User: Which surface of the target does this binder cover? The target is a YCII-related domain-containing protein from Croceibacterium, possibly a single domain of it, and the binder is a 67-residue minibinder.

Target: MTKNFVAMVERTEKWDRTKDAFEQEGFAEHAAYMGELERSGMIAMAGLLAESELILFVMRANDIEEVRKAFAADPMQQSGLARLIRLEEAHFRIGAPQRMGG

Starting binder: MTLRELVREALEEMNVEISEEVLESAFSALDYVTMLVPDLLKNPKKVIKFIKKVIKILKKKEKKKKQ

Here is the predicted structure of the unmutated complex.
Amino acid sequence: MTKNFVAMVERTEKWDRTKDAFEQEGFAEHAAYMGELERSGMIAMAGLLAESELILFVMRANDIEEVRKAFAADPMQQSGLARLIRLEEAHFRIGAPQRMGG
Amino acid sequence: MTLRELVREALEEMNVEISEEVLESAFSALDYVTMLVPDLLKNPKKVIKFIKKVIKILKKKEKKKKQ
């Protein structure tokens, strides 16, 4: 049974603030990897929080360890540019994420 | 300029053939990036350069899987 998870990712002090996102080491690899997760349906929503600039994800998976492994394989987490700081199962009552009409 | 137009322009500049799988994966990667970089289209030349990097990575991954 597919469940919903909320994850929070922060960019670490290794993020080069003199460069934009396109210029960070490994960002193209990160984009390719995260696109694969989106294409598979594992990422339901993603966005940047306006003040904190934390990256919010709504993930869909069968269990929490599947999600944890997915973030561990993220090239930016492997290089230390990003860090998963919160991950927990969520039960949405309003605006629930959906992957398919059936 | 749309993301589809930027990808088309990147492919023309690269002058390469890619599979439908690589193309679909490239769109997914860029869809993810547009969620994170809201001012993405302000610099289309920079975006095209980035798209070329992503396509090269995806082609390399596809080659490893099939060989």
């Amino acid at each position: 049974m597919t469940k919903n998870f909320v994850a929070m990712v922060e960019r670490t002090e290794k993020w080069d603030r003199t460069k934009d996102a396109f210029e960070q080491e490994g960002f193209a690899e990160h984009a390719a990897y995260m696109g694969e997760l989106e294409r598979s349906g594992m990422i339901a929503m993603a966005g940047l929080l306006a003040e904190s600039e934390l990256i919010l994800f709504v993930m869909r998976a069968n269990d929490i360890e599947e999600v944890r492994k997915a973030f561990a394989a993220d090239p930016m987490q492997q290089s230390g540019l990003a860090r998963l700081i919160r991950l927990e199962e969520a039960h949405f009552r309003i605006g629930a994420p959906q992957r398919m009409g059936g | 300029m749309t993301l589809r137009e930027l990808v088309r322009e990147a492919l023309e500049e690269m002058n390469v053939e890619i599979s439908e799988e690589v193309l679909e994966s490239a769109f997914s990667a860029l869809d993810y990036v547009t969620m994170l970089v809201p001012d993405l289209l302000k610099n289309p030349k920079k975006v095209i350069k980035f798209i070329k990097k992503v396509i090269k990575i995806l082609k390399k991954k596809e080659k490893k899987k099939k060989q």

Reply: It covers a helical stretch from the target's A21 to R39, plus neighboring strand residues such as A46, I55 and F57, mainly using its own second and third helices. The structures are predictions, and every outcome is inferred from them without any measurement.

User: What does V37L do in the binder's loop?

Reply: Predicted affinity is essentially unchanged, so the starting design remains the current lead. Valine only grazes the target's A21, and leucine grazes F27 as well. The binder's L36 picks up target A46 and G47, with no evident benefit.

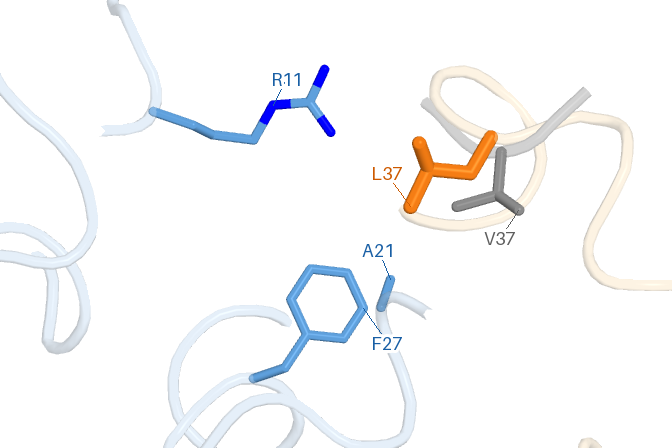
V37L near target R11, A21 and F27, with the old side chain gray, the new one orange and target residues blue. Here and below, any dashes link polar atoms that lie close in one sampled model; the description keeps to bonds found in a majority of the models.

User: And L36F, in the second helix?

Reply: L36F is favored by the calculation and becomes the current lead. Leucine rests against the target's I55, while phenylalanine also reaches R11, A21 and F27. The broad ring probably fills space between the target's strands and helices that leucine leaves open.

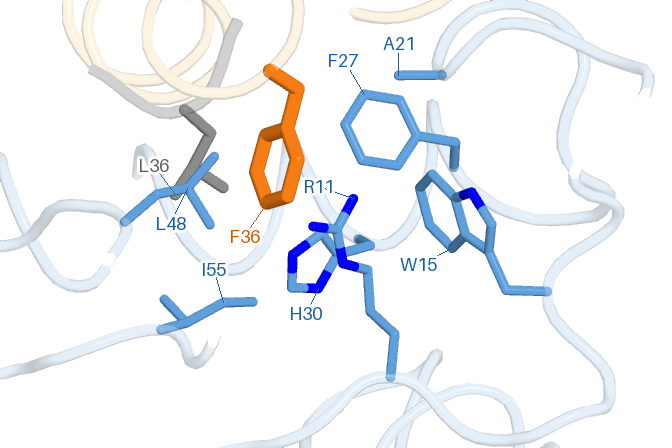
L36F among target residues including R11, A21, F27 and I55.

User: How does E24I+A29R fare?

Reply: Predicted affinity falls sharply, and the pair is dropped. In the current lead, the binder's E24 lies against target R39 and its A29 against target A31. The variant cannot be placed reliably, so its contacts are unknown. Arginine may crowd a tight spot, or removing an acid beside R39 may hurt, but the trial cannot separate these.

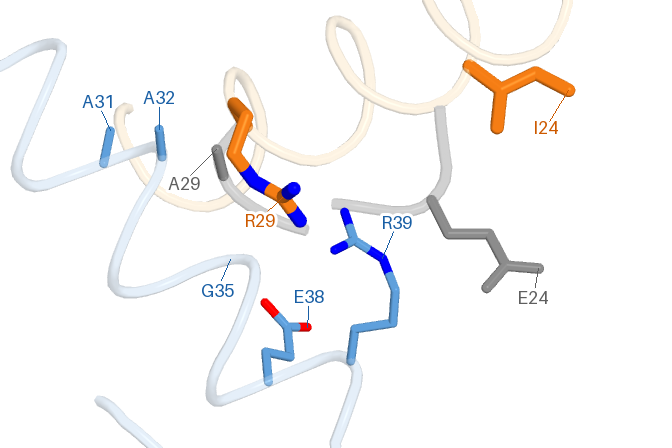
E24I+A29R with target A31, A32, G35, E38 and R39.

User: What about Y32E, also in the second helix?

Reply: It scores below the current lead and is set aside. Tyrosine hydrogen-bonds to the target's H30 and packs against H30, M34 and F57. Glutamate keeps the hydrogen bond and adds target A31 but loses F57, while the binder's M35 and F36 shift their contacts. The hydrogen bond alone seems insufficient, with a ring suiting this greasy patch better than a charge.

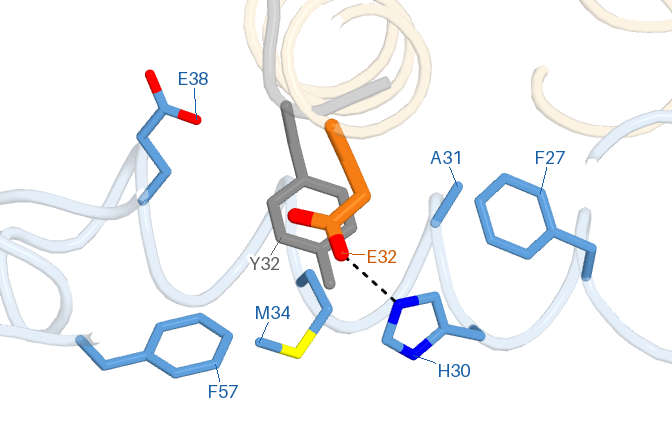
Y32E beside target H30, A31, M34 and F57.

User: What happens with K61R, in the third helix?

Reply: The predicted effect is positive, and K61R joins the current lead. Lysine already forms a salt bridge with the target's E36. Arginine keeps it and also packs against that residue, perhaps thanks to its broad, flat charged group. The binder's K65 gains a salt bridge to E36 too.

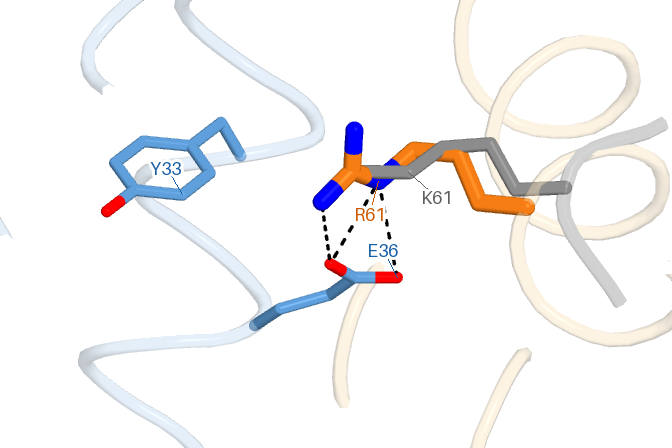
K61R with target Y33 and E36.

User: How about S25Y+R61W?

Reply: The pair is strongly disfavored by the calculation and is discarded. Tyrosine at binder position 25 touches target E36 and R39 but lacks serine's hydrogen bond to R39. Tryptophan spreads over target E29, A32, Y33 and E36 without arginine's salt bridge. The binder's E21 and S28 also lose contacts. Bulk appears a poor substitute for polar pairing here, though either edit could be responsible.

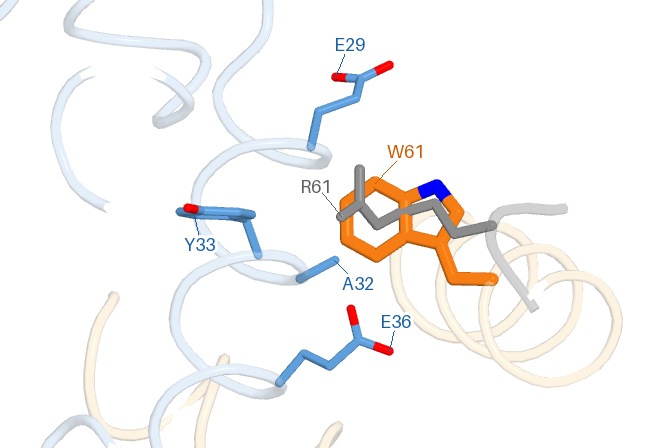
R61W with target E29, A32, Y33 and E36.

User: What comes of E21T+I57L?

Reply: It scores about level with the current lead, which stays. Threonine touches the target's R39 as glutamate does. Leucine retains isoleucine's contacts with target A28 and E29 but loses A32. Both positions seem to allow some variation, unless the effects cancel.

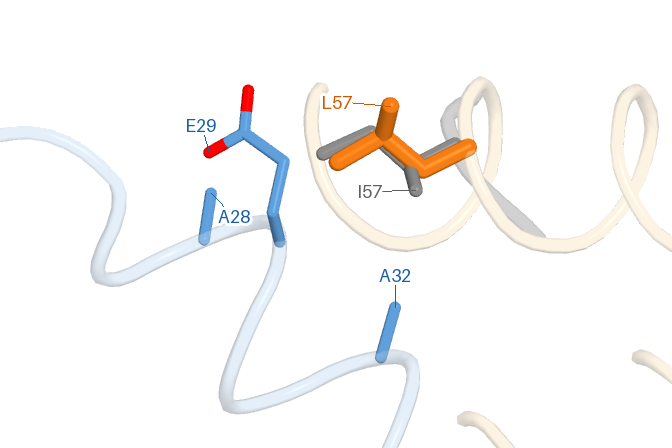
I57L with target A28, E29 and A32.

User: And S28G, in the second helix?

Reply: The predicted effect is neutral, and serine is retained. Serine sits against the target's G35 and E38, which glycine merely brushes. That small side chain apparently contributes little.

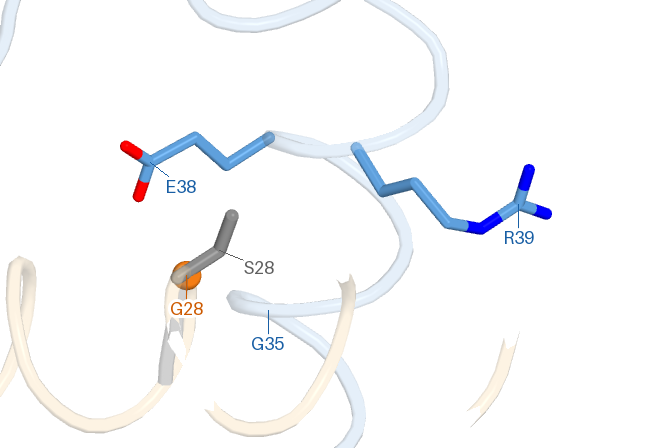
S28G near target G35, E38 and R39.

User: What does L41E+K65R do?

Reply: This pair is predicted to stabilize the complex, and both edits enter the current lead. Binder position 41, in the loop, has no lasting target contact as leucine or glutamate. Arginine at 65 keeps lysine's salt bridge with target E36, but also comes near the like-charged R39. The contacts do not explain the gain, and neither edit can be credited alone.

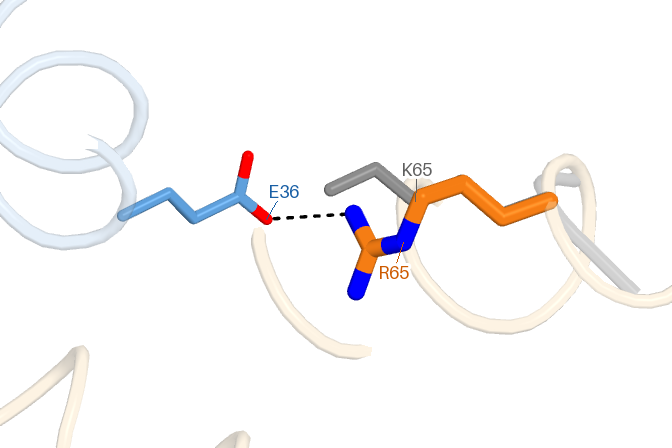
K65R with target E36.

User: How does E21Q+M35F compare?

Reply: Predicted affinity falls, so neither edit is kept. Glutamine still touches the target's R39, and phenylalanine meets target A46 and G47 just as methionine does. The binder's F36 even gains target W15. The contacts give no clear cause, though a rigid ring may fit this strand less well, or the lost charge may matter.

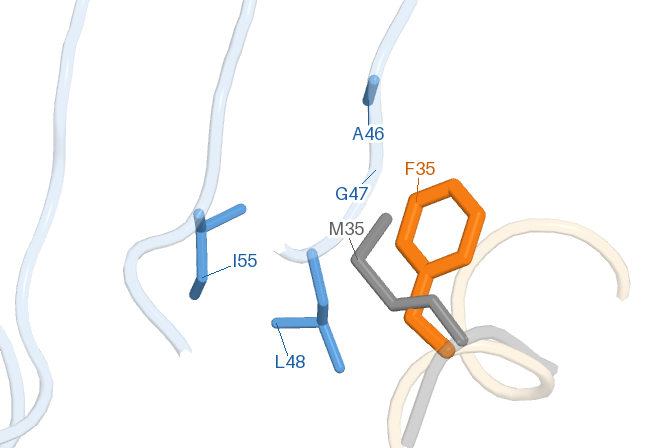
M35F beside target A46, G47, L48 and I55.

User: What about F50L, in the third helix?

Reply: F50L is predicted to destabilize the complex, and phenylalanine stays. Its ring contacts the target's F22, F27, A28 and A31. Leucine no longer reaches A31, and the binder's V33 loses target F22. This hydrophobic patch seems to need the ring's size and shape as well as its nonpolar character.

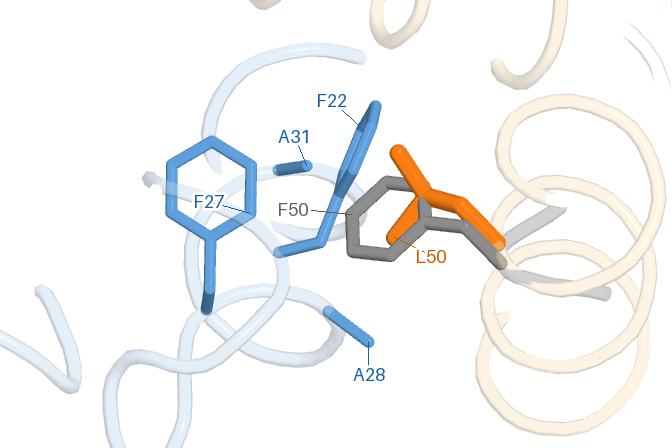
F50L with target F22, F27, A28 and A31.

User: And L40V+K66N?

Reply: Predicted affinity holds about steady, and the current lead is unchanged. The shorter valine gives up the loop leucine's contact with target F22, while binder position 66 has no persistent target contact either way. That loop contact looks dispensable.

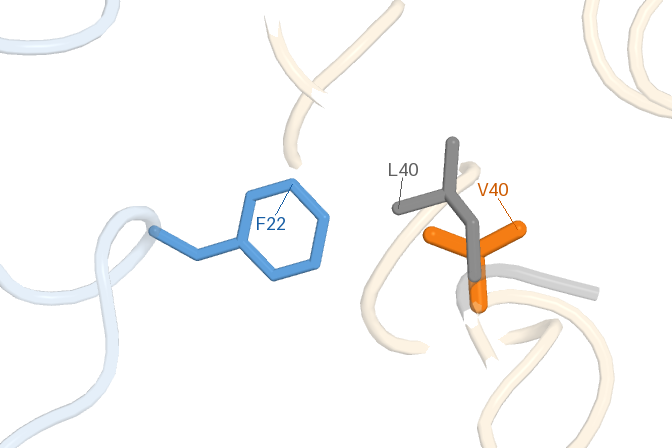
L40V near target F22.

User: What is the result of Y32N+F50D?

Reply: It scores far below the current lead and is dropped. Asparagine loses tyrosine's hydrogen bond to target H30 and its contact with F57, only skimming M34 and E38. Aspartate retains just F22 from phenylalanine's patch. The binder's V37, L40 and K46 lose target F22, although its V54 gains it. Small polar groups probably leave both hydrophobic patches poorly covered, but their separate costs are unknown.

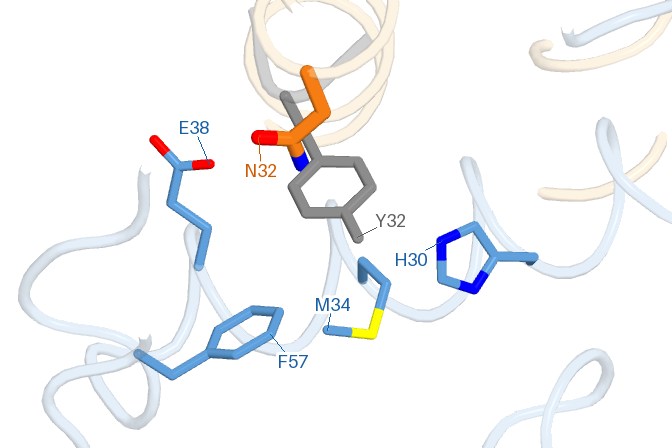
Y32N with target H30, M34, E38 and F57.

User: How does L58E fare in the third helix?

Reply: The predicted effect is strongly negative, so leucine remains. It packs against the target's A32 and E36, whereas glutamate loses that packing and puts a negative charge near E36. Contacts along the binder's second helix also rearrange, including a new salt bridge from its E24 to target R39. Repulsion and lost packing likely outweigh that addition.

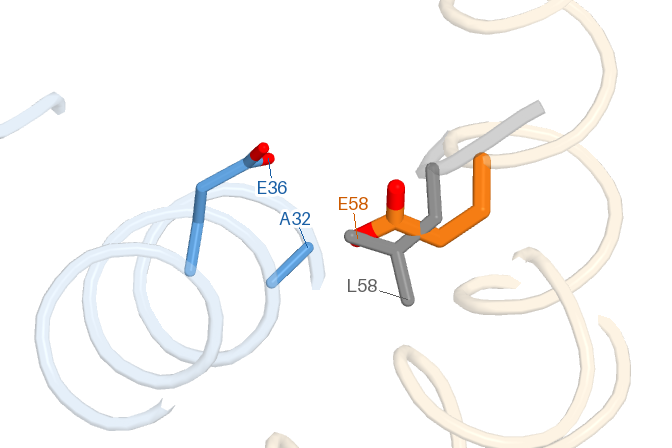
L58E beside target A32 and E36.

User: What about F36I+K46M?

Reply: The calculation disfavors the pair, and it is not carried forward. Isoleucine keeps target F27 but loses R11, A21 and I55. Methionine, in the third helix, still touches target F22 but cannot form lysine's salt bridge with D20. The result agrees with the earlier preference for a ring at binder position 36, though the missing salt bridge may also contribute.

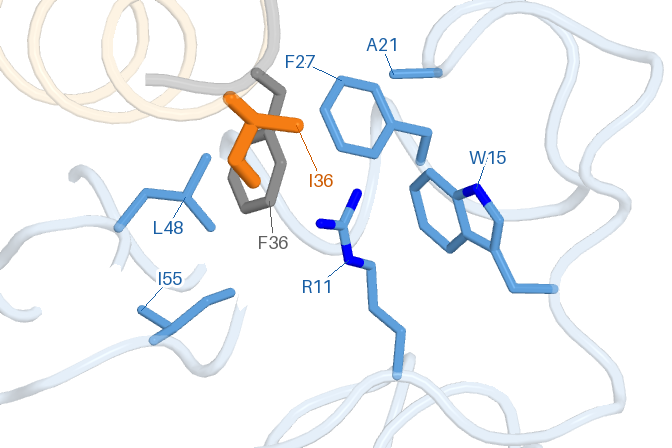
F36I among target residues including R11, A21, F27 and I55.

User: And V47F+F50V?

Reply: Predicted affinity falls steeply, leaving the current lead in place. Phenylalanine at binder position 47 touches only target F22, as valine does. Valine at 50 keeps F22 but loses F27, A28 and A31. Moving the ring along the helix does not restore those contacts, and it might add crowding of its own.

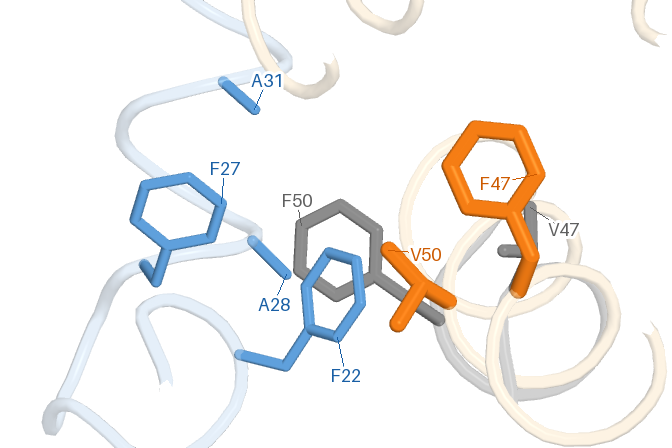
V47F+F50V with target F22, F27, A28 and A31.

User: Which design comes out best overall?

Reply: The one carrying L36F+L41E+K61R+K65R. It scores far above the start, and its interface is predicted with confidence.

Its sequence is: MTLRELVREALEEMNVEISEEVLESAFSALDYVTMFVPDLEKNPKKVIKFIKKVIKILKKREKKRKQ

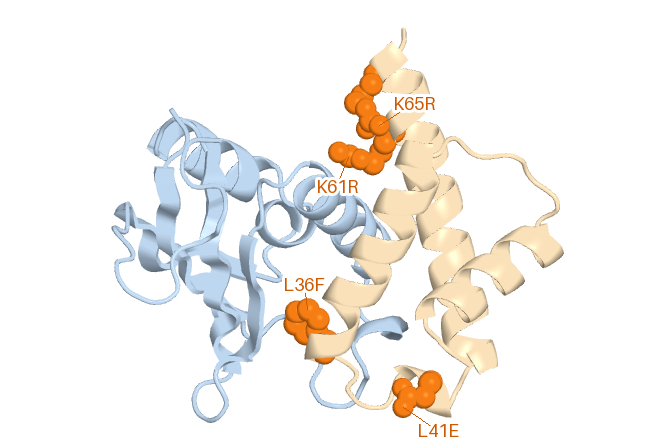
The final complex, with the target pale blue, the binder pale orange and side chains that differ from the start as orange spheres.

User: What does this target want from a binder?

Reply: The predictions favor aromatic rings at the center of the binder's interface: Y32 against target H30, M34 and F57, F36 between target F27 and I55, and F50 across target F22, F27, A28 and A31. Around the target's E36, they favor nonpolar leucine at binder position 58 and arginine at 61. The binder's R65 also pairs with E36, but its benefit appears only together with L41E.

They argue against shrinking those rings or placing an acid at binder position 32 or 58. More tentatively, since the evidence comes from paired edits, they favor keeping binder positions 25 and 29 small, methionine at 35, and K46 paired with target D20. The tested edits at binder positions 28, 37, 40 and 57, alone or in pairs, leave predicted affinity about the same, suggesting some room for variation there.